Interviewer: What is the target?

Designer: A nucleotidyltransferase domain-containing protein from Xanthomonadaceae, possibly just one domain of it. All structures and binding outcomes here are computed, not measured.

Interviewer: The target sequence is: MNALNVLALPQVLMRLEQVRVSLEGARTYLFGSITTGRRPAGDLDVLVVCADDVDSDRARKIMSSVCADYPVHLMIMTFAEEAELEFIAGVNAIEVDGRNA

The starting design, an 88-residue minibinder, is: MKLKELKYPVAVIIKNGRVRVLEASDDGGRSKAELERDRENRKELEKILQGMTPEEIVDFMEKNGWVKDGEIMVFKDHIVIILVPKPQ

This is the structural model for those sequences.
């Protein structure tokens, strides 16, 4: 983790902490180049896992400003979809913990 | 027709040959009915894409007015392709 140098990462983490209360009930992860050991490509891959489509739509509204300000690829899925795909484990996604800000 | 009804970016995820199509948009504010329609449209796209390789999926989507956004992401058990509809 600490070996990856992503210029936007500290700023994105700060923004995710700022919106964290509004994303309550959802879980947020980083994946992609950070988790594959490759050098960052400039875009951050962010996953938000939500309870259902309505919560996903709300998360899109909240995340819109982060995606407008930083090179972020946003992917959203429900908890049921994540469990079926085993996506978090499969891509070695790292959960963003608000207490680490 | 149904592909033209999808107007938001998608994430195509392939795991063990099985294709799922999820949304990759940061554009919120849809009604519940719109969200349900969009999910149905993604499920139809999933059916169309089953059995295709990642390269075939990109070719099919590009022929239908979409473009790959970034590189195909390859993980041990997953492949992820982000696709955006072309404006117009």
């Amino acid at each position: 983790m600490n070996a990856l140098n992503v210029l936007a990462l500290p700023q994105v983490l700060m923004r995710l902490e700022q919106v964290r209360v509004s994303l309550e009930g959802a879980r947020t992860y980083l994946f992609g180049s950070i988790t594959t050991g490759r050098r960052p490509a400039g875009d951050l891959d962010v996953l938000v896992v939500c309870a259902d489509d309505v919560d996903s739509d709300r998360a899109r509204k909240i995340m819109s400003s982060v995606c407008a300000d930083y090179p972020v690829h946003l992917m959203i899925m429900t908890f049921a979809e994540e469990a079926e795909l085993e996506f978090i484990a499969g891509v070695n996604a790292i959960e963003v913990d608000g207490r680490n800000a | 027709m149904k592909l033209k009804e999808l107007k938001y970016p998608v994430a195509v995820i392939i795991k063990n040959g099985r294709v799922r199509v999820l949304e990759a948009s940061d554009d919120g504010g849809r009604s519940k009915a719109e969200l349900e329609r969009d999910r149905e449209n993604r499920k139809e796209l999933e059916k169309i894409l089953q059995g295709m390789t990642p390269e075939e999926i990109v070719d099919f989507m590009e022929k239908n007015g979409w473009v790959k956004d970034g590189e195909i992401m390859v993980f041990k058990d997953h492949i992820v392709i982000i696709l955006v509809p072309k404006p117009q």

What is the site like?

Designer: The target offers a strand running from His73 to Met77, neighbouring helices and loops, and a mix of nonpolar and charged side chains.

Interviewer: Is the binder swap p.Ile82Trp predicted to gain affinity?

Designer: Yes, predicted affinity improves. Ile82, on the binder's fourth strand, has no steady contact, whereas tryptophan reaches the target's Phe31, Asp45, His73, Leu74 and Met75. Its broad ring probably covers surface that isoleucine cannot reach. This becomes the working design.

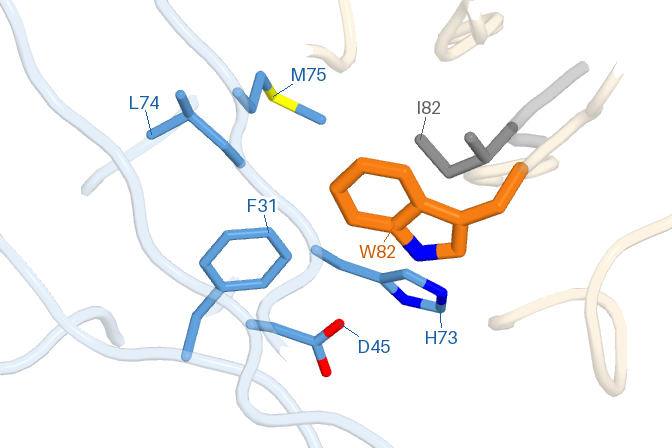
The p.Ile82Trp swap beside target Phe31, Asp45, His73, Leu74 and Met75, with the old side chain gray, the new one orange and target residues blue. In every panel, a dashed line is a polar contact in that particular model; the text follows the consensus of the predictions, so the two can differ.

Interviewer: What's p.Leu22Ile likely to do to binding?

Designer: Likely nothing. On the binder's second strand, either side chain rests against the target's Met75 and Met77. Isoleucine also touches target Leu85, but the two seem to suit this nonpolar patch equally. Leucine stays.

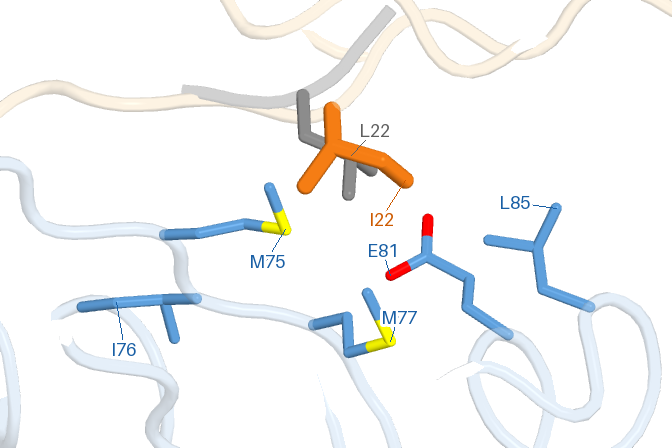
The p.Leu22Ile swap near target Met75, Met77 and Leu85.

Interviewer: Describe the change in predicted affinity from p.Asp27Glu.

Designer: Predicted affinity holds steady. The binder's loop aspartate lies against the target's Arg60 and Lys61, while glutamate only grazes target Asp57 and Arg60. Loosening that contact apparently costs little, and aspartate stays.

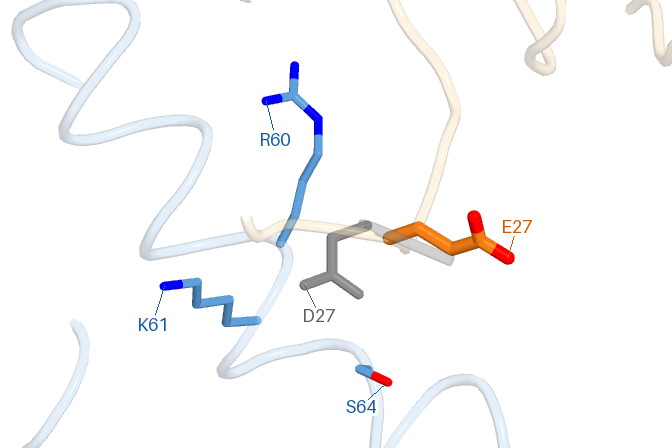
The p.Asp27Glu swap near target Arg60, Lys61 and Ser64.

Interviewer: Is p.His78Tyr an improvement over the working design?

Designer: No, it's a predicted step backward. This loop histidine hydrogen-bonds to the backbone of target Leu85 and sits against Phe87 and Gly90. Tyrosine keeps all that, adding a hydrogen bond to the target's Glu86 backbone and contact with Val91. However, binder Lys15 loses its salt bridge to Glu86, so the larger ring may disturb its surroundings. Histidine stays.

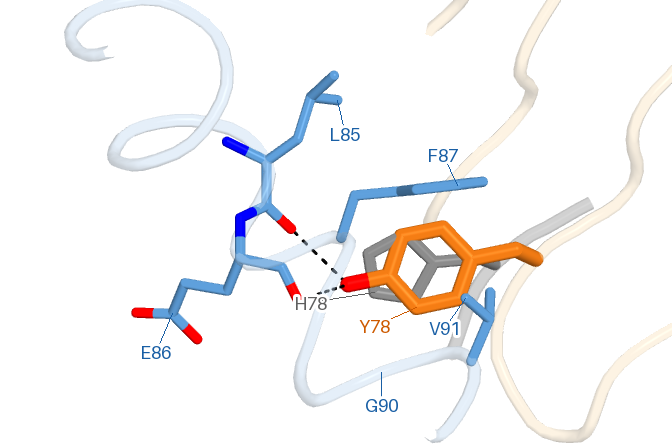
The p.His78Tyr swap near target Leu85, Glu86, Phe87, Gly90 and Val91.

Interviewer: Any binding penalty from p.Asp69Ala/p.Met73Gln?

Designer: Yes, a penalty is predicted. Both sit in a binder loop. Alanine removes a charge close to the target's like-charged Asp43, but forfeits a hydrogen bond to target His73. Glutamine trades methionine's packing against target Phe31 and Asp45 for a hydrogen bond to Asp45. Either loss could be responsible, and neither swap is kept.

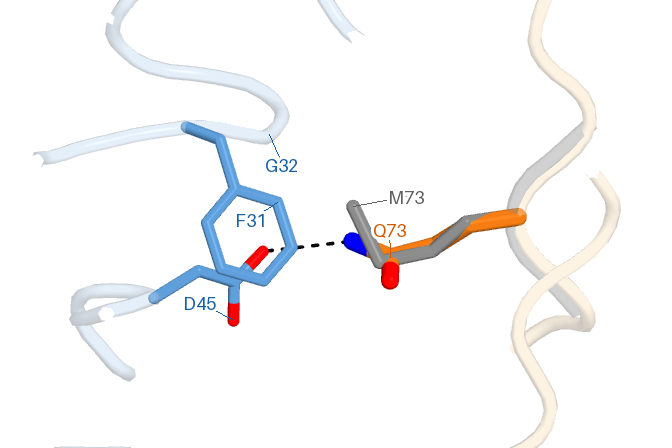
The p.Met73Gln swap near target Phe31, Gly32 and Asp45.

Interviewer: How does p.Lys15His stack up against the working design?

Designer: Roughly level in predicted binding. Lysine, on the binder's first strand, touches target Leu85 and forms a salt bridge with Glu86. Histidine keeps the Leu85 contact and hydrogen-bonds to that residue's backbone, perhaps compensating for the lost bridge. Lysine stays.

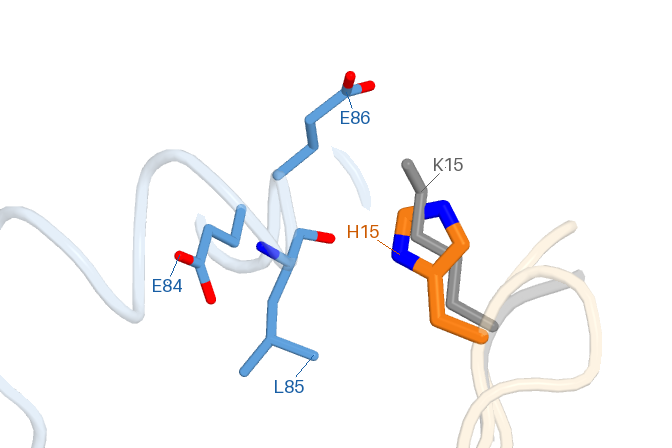
The p.Lys15His swap near target Glu84, Leu85 and Glu86.

Interviewer: Is p.Leu22Glu/p.Ala24Leu expected to gain affinity?

Designer: No, it reduces predicted affinity. Leucine at binder loop position 24 settles against target Leu74, which alanine only brushes. Glutamate at 22 keeps target Met75, loses Met77 and comes close to the target's negative Glu81. Putting an acid on a nonpolar patch beside another acid is a plausible cause, though the pairing prevents firm blame. Both are dropped.

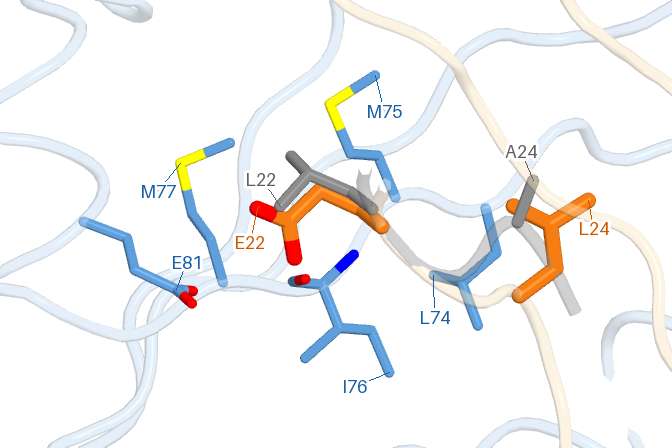
The p.Leu22Glu/p.Ala24Leu swaps near target Leu74, Met75, Met77 and Glu81.

Interviewer: What's p.Phe75Ser likely to do to binding?

Designer: Likely diminish it. The binder's loop phenylalanine leans on target Val91. Serine still touches it and hydrogen-bonds to the target's Gly90 backbone, but binder Met73 loses target Asp45 and binder Trp82 loses target Leu74. The ring's bulk may support these neighbours, so it stays.

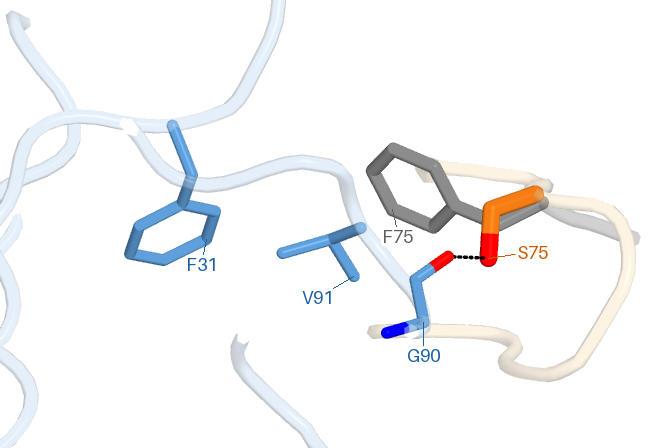
The p.Phe75Ser swap near target Phe31, Gly90 and Val91.

Interviewer: How does predicted affinity change with p.Asp26Ala?

Designer: It holds steady. Aspartate and alanine in this binder loop both contact Ser64 and Cys67 on a target helix, suggesting the carboxylate adds little. The working design is unchanged.

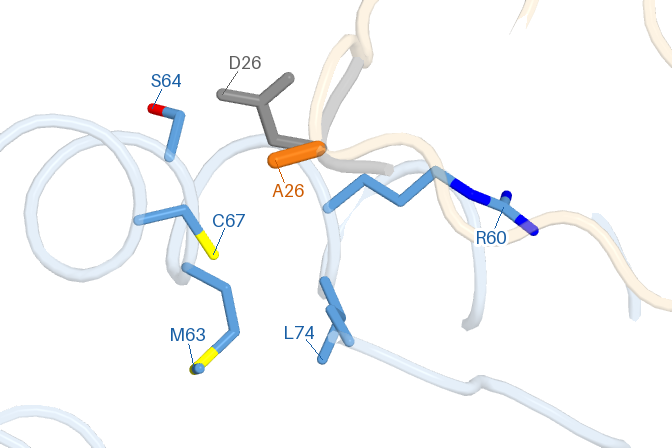
The p.Asp26Ala swap near target Arg60, Ser64 and Cys67.

Interviewer: Does p.Arg30Tyr improve on the working design?

Designer: Yes, it's a predicted improvement. The binder's loop arginine sits near the target's Arg60, positive against positive. Neutral tyrosine makes only glancing contact with target Arg60 and Lys61, so relief of repulsion is the likelier explanation. Binder Glu23 also gains a backbone-to-backbone hydrogen bond with target Ile76, and binder Asp27's backbone bonds to Arg60. Tyr30 joins Trp82 in the working design.

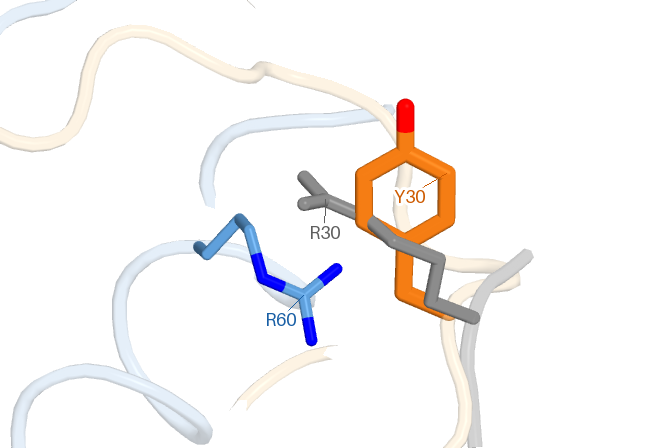
The p.Arg30Tyr swap near target Arg60.

Interviewer: Any binding penalty from p.Leu22Ile on this background?

Designer: None is predicted, and no bonus either. Isoleucine keeps target Met75 and exchanges Met77 for Glu81 and Leu85. Binder Ser25 gains a backbone hydrogen bond to target Leu74, while other contacts slip, including binder Trp82's with target Asp45. The changes seem to cancel, and leucine stays.

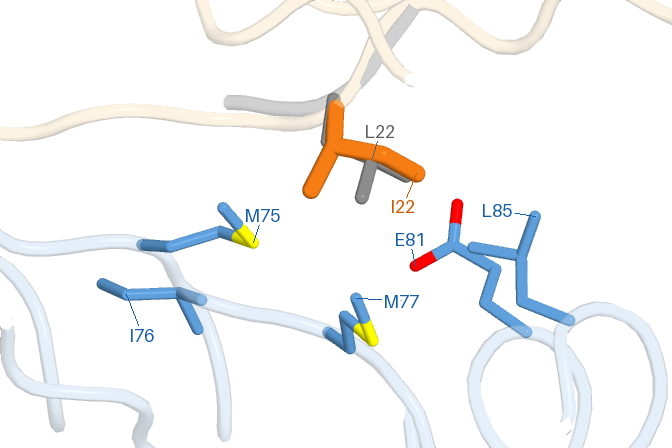
The p.Leu22Ile swap near target Met75, Met77, Glu81 and Leu85.

Interviewer: How does p.Leu22Ile/p.Ser25Val compare with the working design?

Designer: Ahead of it in predicted binding. Serine at binder loop position 25 hardly reaches target Arg60 and Leu74. Valine nestles among the target's Arg60, Met63, Ser64, Cys67, Leu74 and Ile76, with a backbone-to-backbone hydrogen bond to Leu74. Binder Ile22 touches target Met75, Met77 and Leu85, and binder Asp38 gains a salt bridge to target Arg60.

Since p.Leu22Ile alone is level, valine probably drives the gain by filling a largely nonpolar recess between helix and strand, although it may need its partner. Both enter the working design.

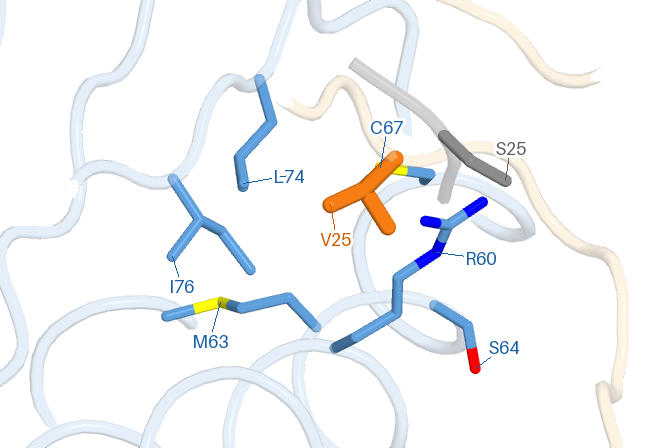
The p.Ser25Val swap among target Arg60, Met63, Ser64, Cys67, Leu74 and Ile76.

Interviewer: Is p.Arg20Phe predicted to gain affinity?

Designer: No, predicted affinity is about the same. Arginine, on the binder's second strand, forms salt bridges with target Glu81 and Glu84 and touches Leu85. Phenylalanine simply lies against Glu84 and Leu85. Water competes with salt bridges at a surface, which may be why packing can replace them. Arginine stays.

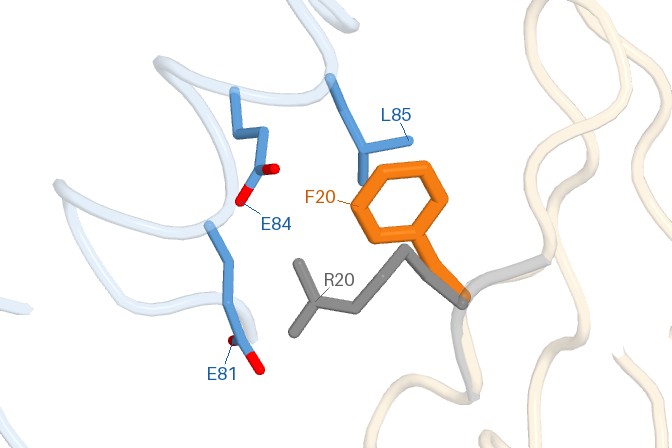
The p.Arg20Phe swap near target Glu81, Glu84 and Leu85.

Interviewer: What's p.Trp82His likely to do to binding?

Designer: Likely diminish it greatly. In the working design, Trp82 hydrogen-bonds to target Asp45 and covers His73, Leu74 and Met75. Histidine retains only the target's His73 and Met75. Its smaller ring apparently cannot span the patch, so tryptophan stays.

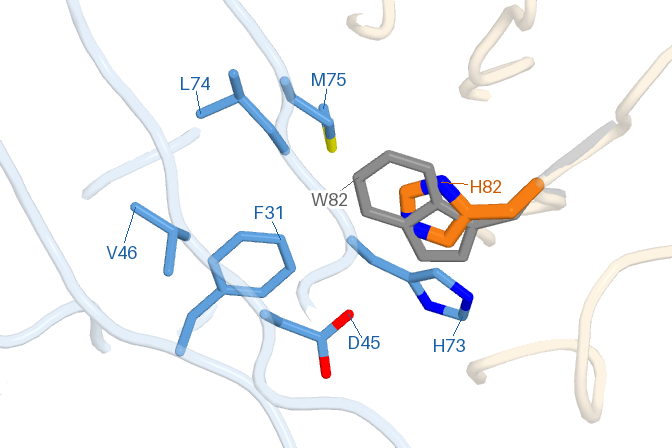
The p.Trp82His swap near target Asp45, His73, Leu74 and Met75.

Interviewer: Describe the predicted affinity change from p.Trp82Asn.

Designer: Predicted affinity falls. Asparagine loses tryptophan's hydrogen bond and packing, merely skimming target Asp45, His73 and Met75, and binder Ile13 also loses that methionine. Size again seems to matter, though the contacts don't explain why histidine fares worse. Tryptophan stays.

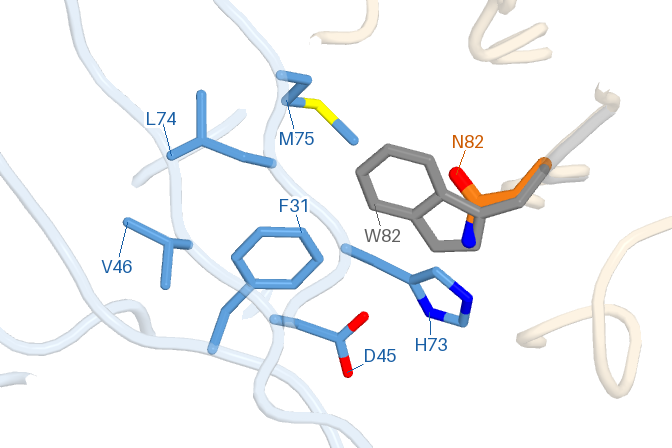
The p.Trp82Asn swap near target Asp45, His73, Leu74 and Met75.

Interviewer: Is p.Phe75Tyr an improvement over the working design?

Designer: No, it's predicted to be on par. Tyrosine preserves the contact with target Val91 and adds a hydrogen bond to the target's Gly32 backbone. Together with serine's result, this suggests the ring matters more than an extra hydrogen bond. Phenylalanine stays.

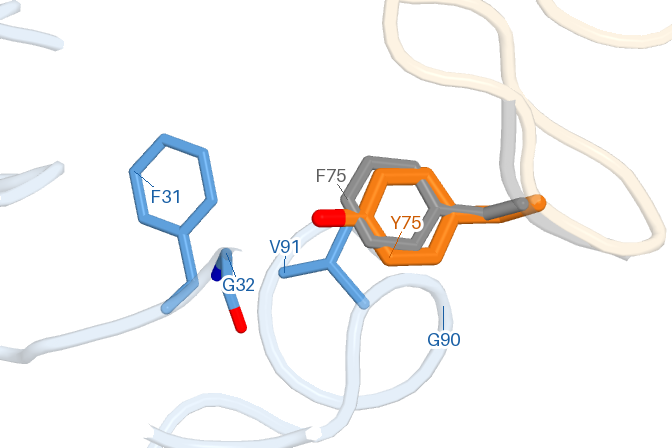
The p.Phe75Tyr swap near target Gly32, Gly90 and Val91.

Interviewer: Which candidate is best overall?

Designer: The one carrying p.Leu22Ile/p.Ser25Val/p.Arg30Tyr/p.Ile82Trp. Its predicted binding is far better than the starting design's, and its interface is modelled with confidence. Its sequence is: MKLKELKYPVAVIIKNGRVRVIEAVDDGGYSKAELERDRENRKELEKILQGMTPEEIVDFMEKNGWVKDGEIMVFKDHIVIWLVPKPQ

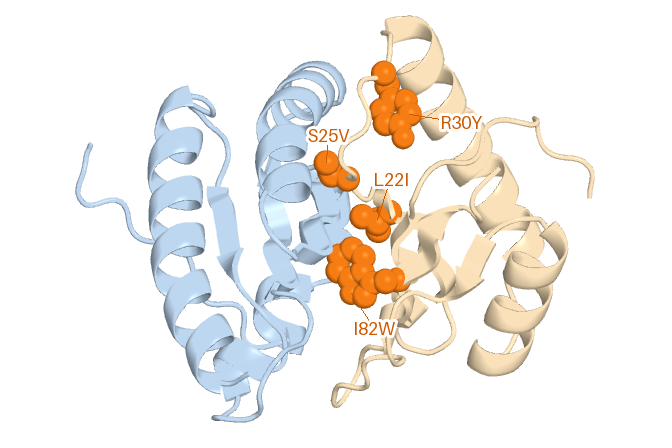
The final complex, with the target pale blue, the binder pale orange and side chains that differ from the start as orange spheres.

Interviewer: What does this target want from a binder?

Designer: The predictions favor well-placed packing. That means tryptophan at binder position 82, spanning target Asp45 and His73 to Met75, and valine at 25, between the target's helix and strand. They favor leucine or isoleucine at 22 against target Met75, an aromatic ring at 75 against target Val91, and neutral tyrosine over arginine at 30 near target Arg60. Binder His78 is worth keeping, as are Asp69 and Met73 taken together, while positions 15, 20, 26 and 27 tolerate the alternatives tried.

They argue against smaller polar side chains at binder position 82, serine at 75, tyrosine at 78 and, less certainly, an acid at 22. Extra hydrogen bonds alone bring no reliable predicted gain at this site.